The target was a truncated beta-1,3-galactosyltransferase from Campylobacter, possibly a single domain of the enzyme. The binder was a 126-residue nanobody (VHH).

Target sequence: MPKISIILPTFNVEKYIAKALESCINQSFKDIEIIVVDDCGSDKSIDIAKEYAKKDDRIKIIHNEENLNF

Starting nanobody: QVQLVESGGGLVQAGGSLRLSCAVSGRTILLFPLGWFRQAPGKEREFVAGIIVIRGKTYVADSAKGRFTISRDNAKNSVYLQMDSLKPEDTALYYCAAKTERVYSSEGDEPSRTYWGQGTQVTVSS

Structure prediction before any mutation:
Amino acid sequence: MPKISIILPTFNVEKYIAKALESCINQSFKDIEIIVVDDCGSDKSIDIAKEYAKKDDRIKIIHNEENLNF
Amino acid sequence: QVQLVESGGGLVQAGGSLRLSCAVSGRTILLFPLGWFRQAPGKEREFVAGIIVIRGKTYVADSAKGRFTISRDNAKNSVYLQMDSLKPEDTALYYCAAKTERVYSSEGDEPSRTYWGQGTQVTVSS
Repeated sequence: MPKISIILPTFNVEKYIAKALESCINQSFKDIEIIVVDDCGSDKSIDIAKEYAKKDDRIKIIHNEENLNF
Repeated sequence: QVQLVESGGGLVQAGGSLRLSCAVSGRTILLFPLGWFRQAPGKEREFVAGIIVIRGKTYVADSAKGRFTISRDNAKNSVYLQMDSLKPEDTALYYCAAKTERVYSSEGDEPSRTYWGQGTQVTVSS
């Protein structure tokens, strides 16, 4: 189990998400998980994040819904 | 796997207070909505209160508004229901529930799932 969880709230940040993920990936402390929270934007942010997730098992993308219907 | 364990129920006189706890294991409560539901015998299960921790949003059903407060402790990965000014009609089995998010990772897509605890009984005597 990773010692540190990095949470990246993500809404329409296609121009920045790759650099943010690279920064997390290249940390000297490697025992991390990187959690991209999809806040339902309309740009390519999540598509970009998915490409990174395919290459690094520490990256998980979570689709955040505001619906409390259980 | 997510597991939910409720505690804090019991017998209390009308006008009294109880605090319910829901301890969550398997996943951080930051990543999905959590809620409290209740079911009295012969009745449908009903929503009581909910929280979306990462957004700092809480919701309380009209029947509990002003009397019940939902909160969390991130360090204990737990959600609480503070119940004040209790009435006999609040008597029910109280459940904690979580709706995990859809997750994409190198292993593929993981579907959203709803998890329920076993419940904790609250009994309010007049």

The site took in the target's strands, including I59 to H63, a helix carrying K50 to K55, and a loop from N64 to F70. Numbering runs sequentially along each chain and follows no antibody scheme. All structures and binding changes here were computed, and none was observed in an experiment.

## Mutant 1: position 106

The edit was S to R at position 106 in CDR3, where serine lay against the target's D57. It probably left the binder holding the target about as tightly, and was not kept. Arginine added contact with the target's K54 and a hydrogen bond to its backbone. The binder's E101 lost its bond to the target's E65 backbone, which may have offset this.

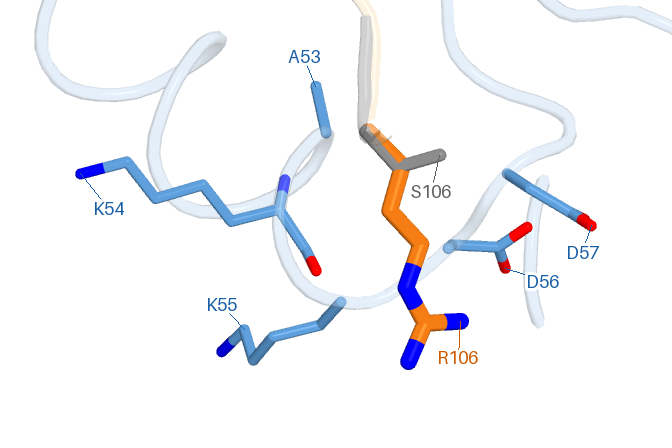
S to R at position 106 beside the target's K54 and D57, with the old side chain gray, the new one orange and target residues blue. Each close-up shows one of several predicted models, with close polar atoms joined by dashes; the text counts only contacts that most of the models share.

## Mutant 2: position 104

Y to A at position 104 removed a CDR3 ring that rested on the target's K50, A53 and I61, while its backbone hydrogen-bonded to I61. With alanine in place, predicted engagement was worse than for the current lead. The complex could not be modelled reliably, so no new contacts could be assigned. A methyl group presumably covered too little of the surface between helix and strand.

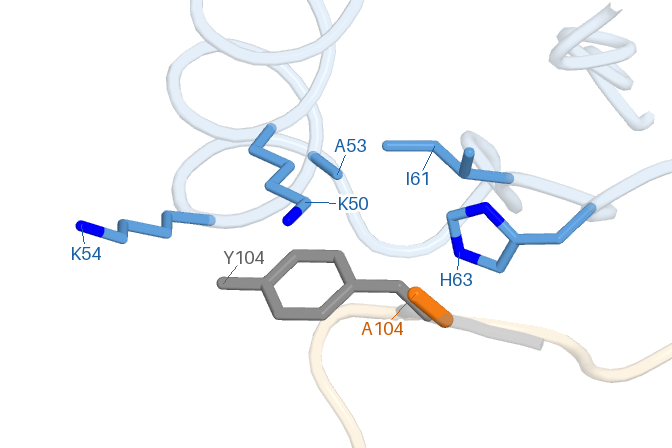
Y to A at position 104, with the target's K50, A53 and I61.

## Mutant 3: positions 101 and 106

E to S at position 101 came with S to R at position 106. The glutamate had contacted the target's I62, H63 and N64 and bonded to the E65 backbone; the serine had touched D57. Predicted binding improved, and this mutant became the current lead.

S101 only grazed the target, R106 again reached the target's K54, and the binder's R102 gained a salt bridge to the target's E65. Since R106 alone had been neutral, the edit at 101 appeared to matter, alone or in combination. It may have relieved repulsion from the target's acidic E65 and E66.

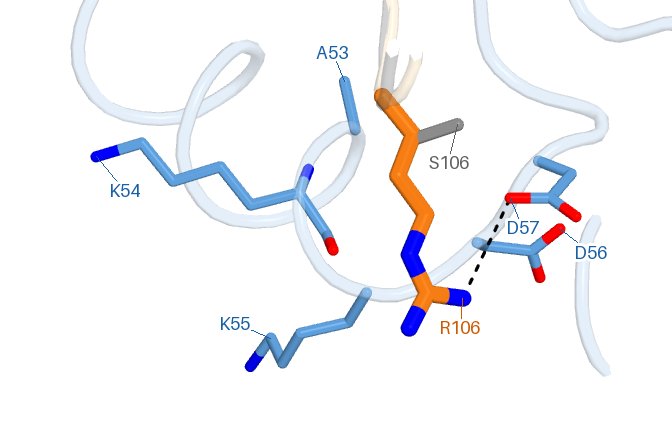
S to R at position 106, with the target's K54 and D57.

## Mutant 4: position 33

P to N at position 33 replaced a CDR1 proline lying against the target's L68. The predicted effect was stronger binding, and the edit was carried forward. Asparagine, which can donate hydrogen bonds as proline cannot, bonded to the target's N67 backbone. The binder's L30 and I54 also gained contact with the target's I35 and I62, respectively, although other contacts were lost. The benefit may have come from a general resettling of the loops.

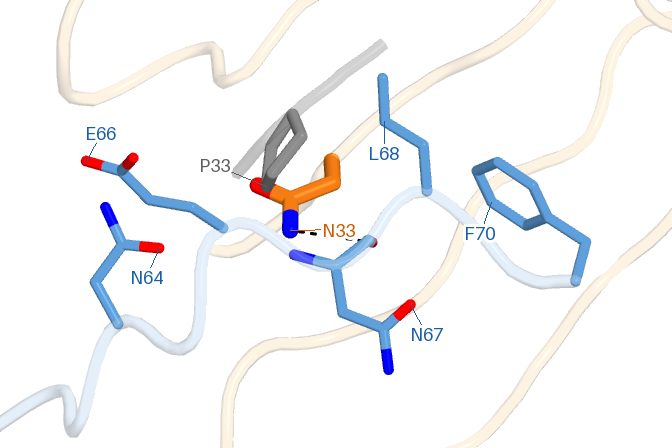
P to N at position 33, with the target's N67 and L68.

## Mutant 5: position 101

S to W at position 101 enlarged a residue that by then touched the target's I62. Under this edit, the interaction was expected to be largely unaffected, so serine stayed. Tryptophan spread across the target's I62 to E65, while the binder's N33 and K57 lost polar contacts. With small and large neutral residues faring alike, charge seemed more important here than size.

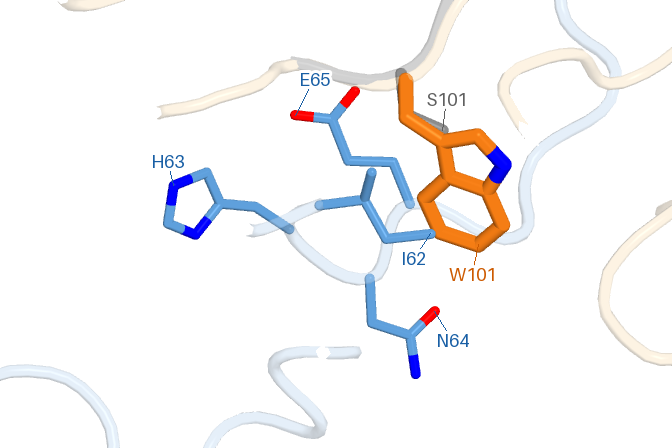
S to W at position 101, alongside the target's I62 to E65.

## Mutant 6: position 51

I to R at position 51 changed a CDR2 residue that only brushed the target's L68. It probably weakened binding, and was dropped. Arginine found no lasting partner, the binder's I54 left the target's I7 and I62, and the binder's R55 lost its salt bridge to E66. Isoleucine here usually points into the nanobody core, so a charge may have distorted CDR2.

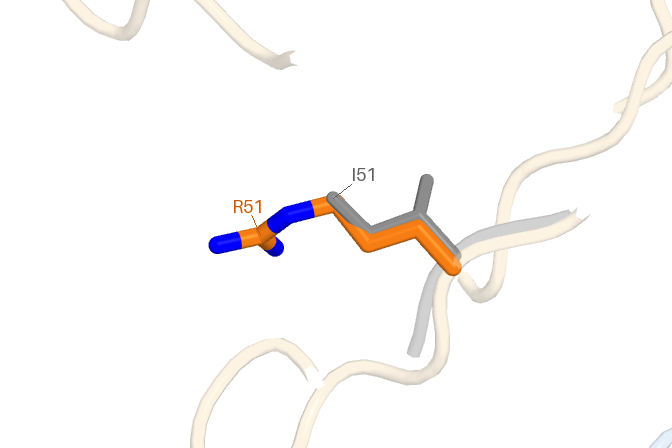
I to R at position 51, with the old binder laid onto the new pose and no target residue near enough to draw.

## Mutant 7: position 109

D to E at position 109 lengthened a CDR3 side chain that had no lasting target contact. With glutamate in place, the target was predicted to be engaged better, and the edit joined the current lead. E109 just reached the target's K50. Attraction to that lysine was plausible, but so faint a contact did not establish the cause.

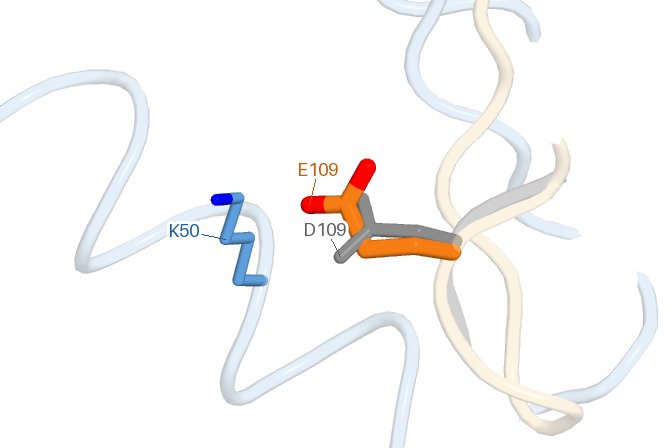
D to E at position 109, with the target's K50.

## Mutant 8: positions 55 and 104

R to H at position 55 was paired with Y to Q at position 104. The CDR2 arginine had formed salt bridges with the target's D39 and E66; the tyrosine had covered K50, A53, K54 and I61. Predicted binding deteriorated sharply, and neither edit was kept.

H55 hydrogen-bonded to the target's D39 and N64. Q104 kept the I61 backbone bond and bonded to H63, but lay against only K50. Lost charge pairing and lost ring contact could both have contributed.

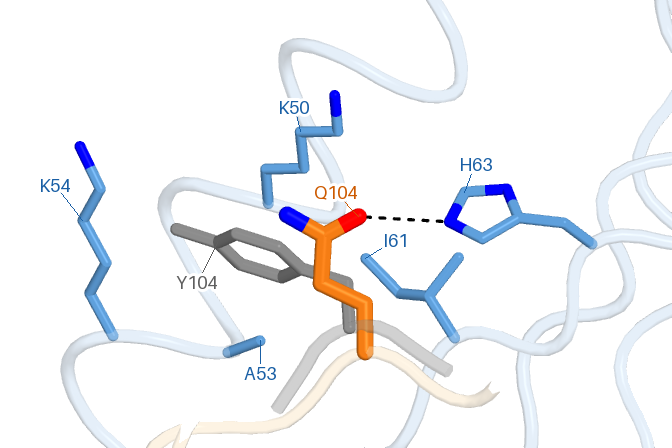
Y to Q at position 104, with the target's K50, I61 and H63.

## Mutant 9: position 30

L to S at position 30 replaced a CDR1 leucine resting on the target's I35. The predicted effect was reduced engagement, so leucine stayed. Serine made no stable contact, probably being too short and polar to cover that hydrophobic strand residue.

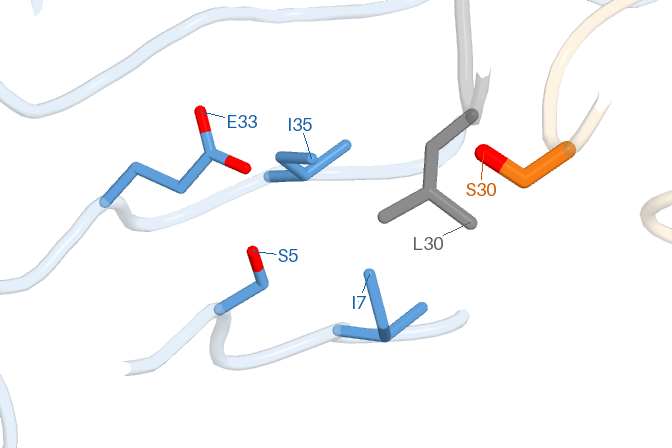
L to S at position 30, with the target's I7 and I35.

## Mutant 10: positions 55 and 105

R to Y at position 55 came with S to D at position 105. The arginine had paired with the target's D39 and E66, and the serine had skimmed A53, I59 and K60. The interaction was expected to be about the same, and the current lead stood.

Y55 lay against the target's V37 and N64 and hydrogen-bonded to D39 and N64, while D105 stayed peripheral. The ring's contacts may have compensated for the salt bridges, though neither edit was tested alone.

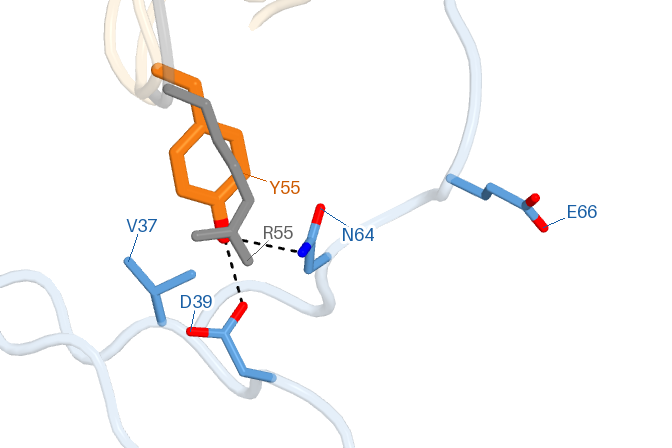
R to Y at position 55, with the target's V37, D39, N64 and E66.

## Mutant 11: position 104

Y to E at position 104 put an acid where the ring had covered the target's K50, A53, K54 and I61. It probably left the binder gripping less tightly, and was discarded. Glutamate kept the backbone bond and added a salt bridge to the target's K50 and a hydrogen bond to H63. These apparently could not replace the ring's broad nonpolar contact.

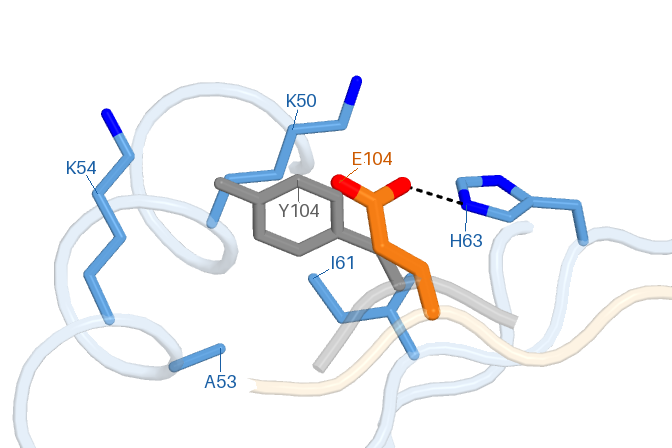
Y to E at position 104, with the target's K50, I61 and H63.

## Mutant 12: position 27

R to H at position 27 altered a CDR1 residue in marginal contact with the target's M1. With histidine in place, predicted engagement matched the current lead, which was retained. Histidine made no lasting contact, and nearby hydrophobic contacts were reshuffled, suggesting that this position contributed little.

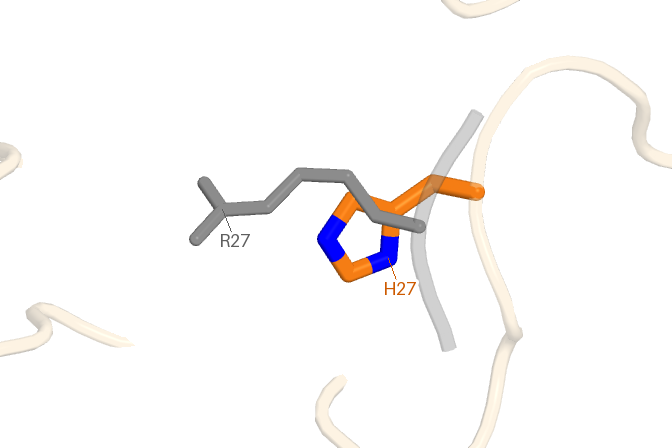
R to H at position 27, with no target residue near enough to draw.

## Mutant 13: positions 104 and 106

Y to D at position 104 was combined with R to L at position 106. The tyrosine had spanned the target's K50, A53, K54 and I61; the arginine had bonded to the K54 backbone and formed a salt bridge with D57. Predicted binding deteriorated, and both edits were dropped.

D104 bonded to the target's I61 and H63 but left the helix. L106 still touched K54 and D57 and made a backbone bond to A53, without the salt bridge. Losing the ring fitted the earlier results, but the two effects could not be separated.

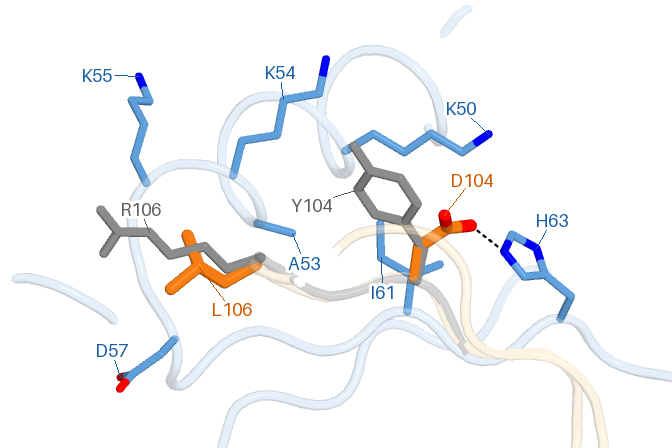
Y to D at position 104 and R to L at position 106, with the target's K50, K54, D57 and I61.

## Mutant 14: positions 34 and 98

L to R at position 34 came with A to Y at position 98. Both original residues had grazed the target's F70, and the leucine also L68. The predicted effect was weaker binding, so neither was kept. R34 only brushed L68, Y98 found no partner, and the binder's L30 and I54 lost hydrophobic contacts. Both positions usually face into the fold, so either edit may have displaced the loops.

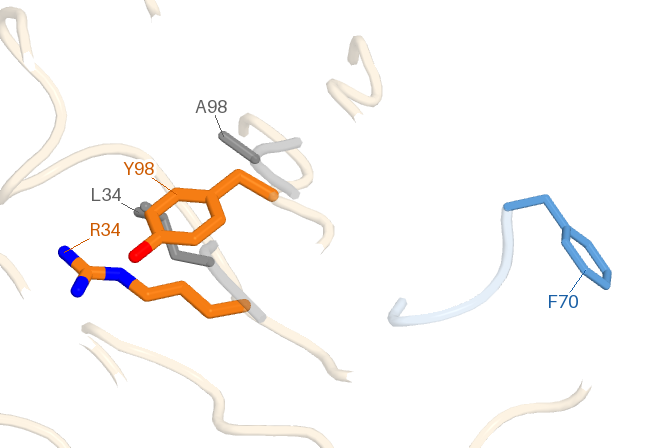
L to R at position 34 and A to Y at position 98, with the target's F70.

## Mutant 15: position 35

G to R at position 35 added a long side chain where glycine had lightly touched the target's F70. The interaction was expected to be disfavoured, and glycine stayed. Arginine contacted F70, but the binder's framework residues F37 and F47 lost the target's F70 and L68, respectively. It likely crowded the space where these hydrophobic side chains had met.

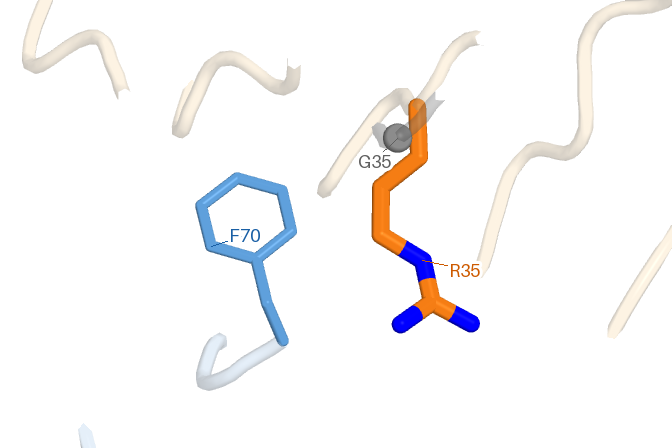
G to R at position 35, with the target's F70.

## Mutant 16: position 104

Y to G at position 104 removed the whole side chain that lay across the target's K50, A53, K54 and I61. It probably loosened binding, and was not adopted. Only the backbone hydrogen bond to the target's I61 survived, suggesting that strand pairing needed the ring's support.

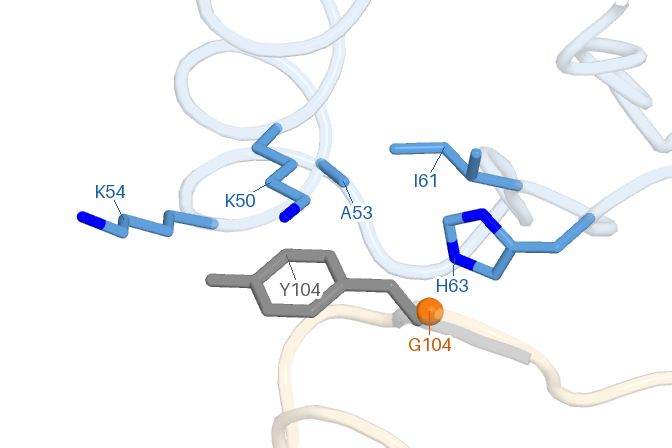
Y to G at position 104, with the target's K50, A53, K54 and I61.

## Mutant 17: position 113

R to V at position 113 changed a CDR3 residue with no lasting target contact. With valine in place, predicted engagement was better, and this mutant became the current lead. Valine did not contact the target either. The binder's T28 gained the target's E33, and its L31 gained I35 and K60, while the binder's N33 and R55 lost their bonds to N67 and D39, respectively. The contacts gave no direct explanation; a change in CDR3 shape was one possibility.

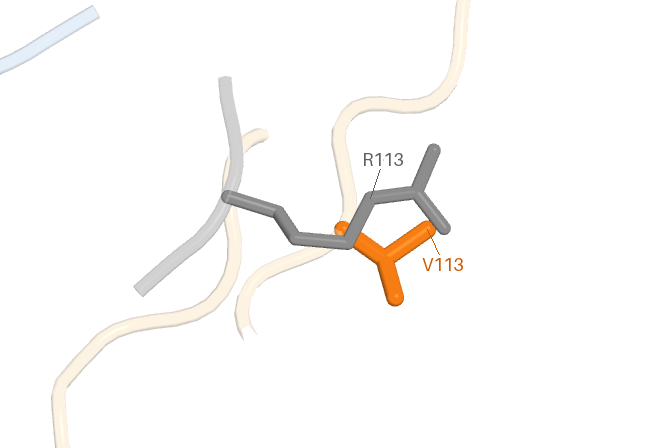
R to V at position 113, with no target residue near enough to draw.

## Mutant 18: position 30

L to G at position 30 removed a leucine that by then touched both I7 and I35 of the target. Predicted binding deteriorated greatly, and leucine was retained. Glycine only grazed the target's I62, and the binder's T28 lost the target's E33. As with serine, the hydrophobic patch was probably left uncovered, and glycine may also have loosened CDR1.

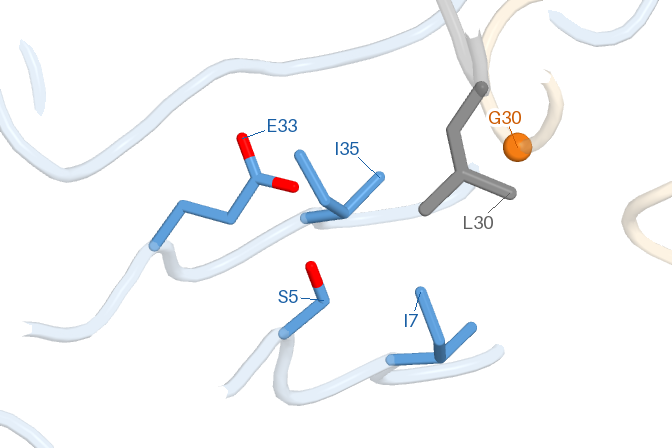
L to G at position 30, with the target's I7, E33 and I35.

## The resulting design

Mutant 17 was the best overall, with a confidently modelled interface and much better predicted binding than the starting nanobody. It carried P to N at position 33, E to S at position 101, S to R at position 106, D to E at position 109 and R to V at position 113.

Final sequence: QVQLVESGGGLVQAGGSLRLSCAVSGRTILLFNLGWFRQAPGKEREFVAGIIVIRGKTYVADSAKGRFTISRDNAKNSVYLQMDSLKPEDTALYYCAAKTSRVYSREGEEPSVTYWGQGTQVTVSS

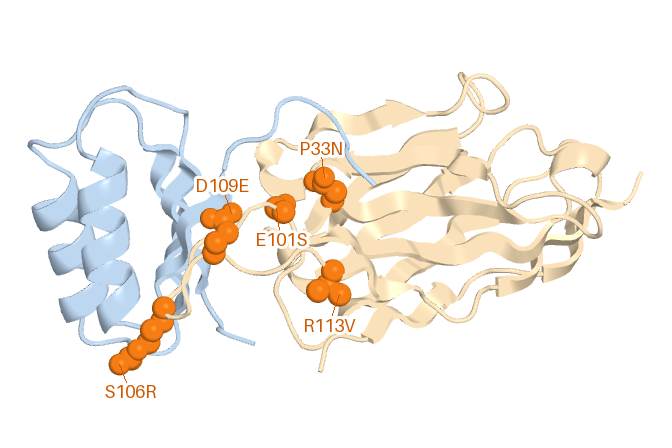
The whole final complex, with the target pale blue, the binder pale orange and side chains that differ from the start as orange spheres.

## What the predictions favoured

The predictions favoured a binder that covered three areas. At the strand edge, the binder's R102 and Y104 made backbone bonds to the target's H63 and I61, with the tyrosine ring reaching the helix and R106 pairing with D57. On the strand face, the binder's L30, L31 and I54 covered the target's I7, I35, V37 and I62. At the loop, the binder's F37, F47, I52 and Y59 received the target's L68 and F70.

The clearest preferences were for tyrosine at binder position 104, leucine at 30 and an open space at 35. A neutral residue at 101, asparagine at 33, glutamate at 109 and valine at 113 were also favoured, the last two for unclear reasons. The predictions argued against small or polar replacements at 30 and 104, and against charge or bulk at positions likely to face the core, such as 51. Extra hydrogen bonds and salt bridges did not make up for the loss of the ring at 104.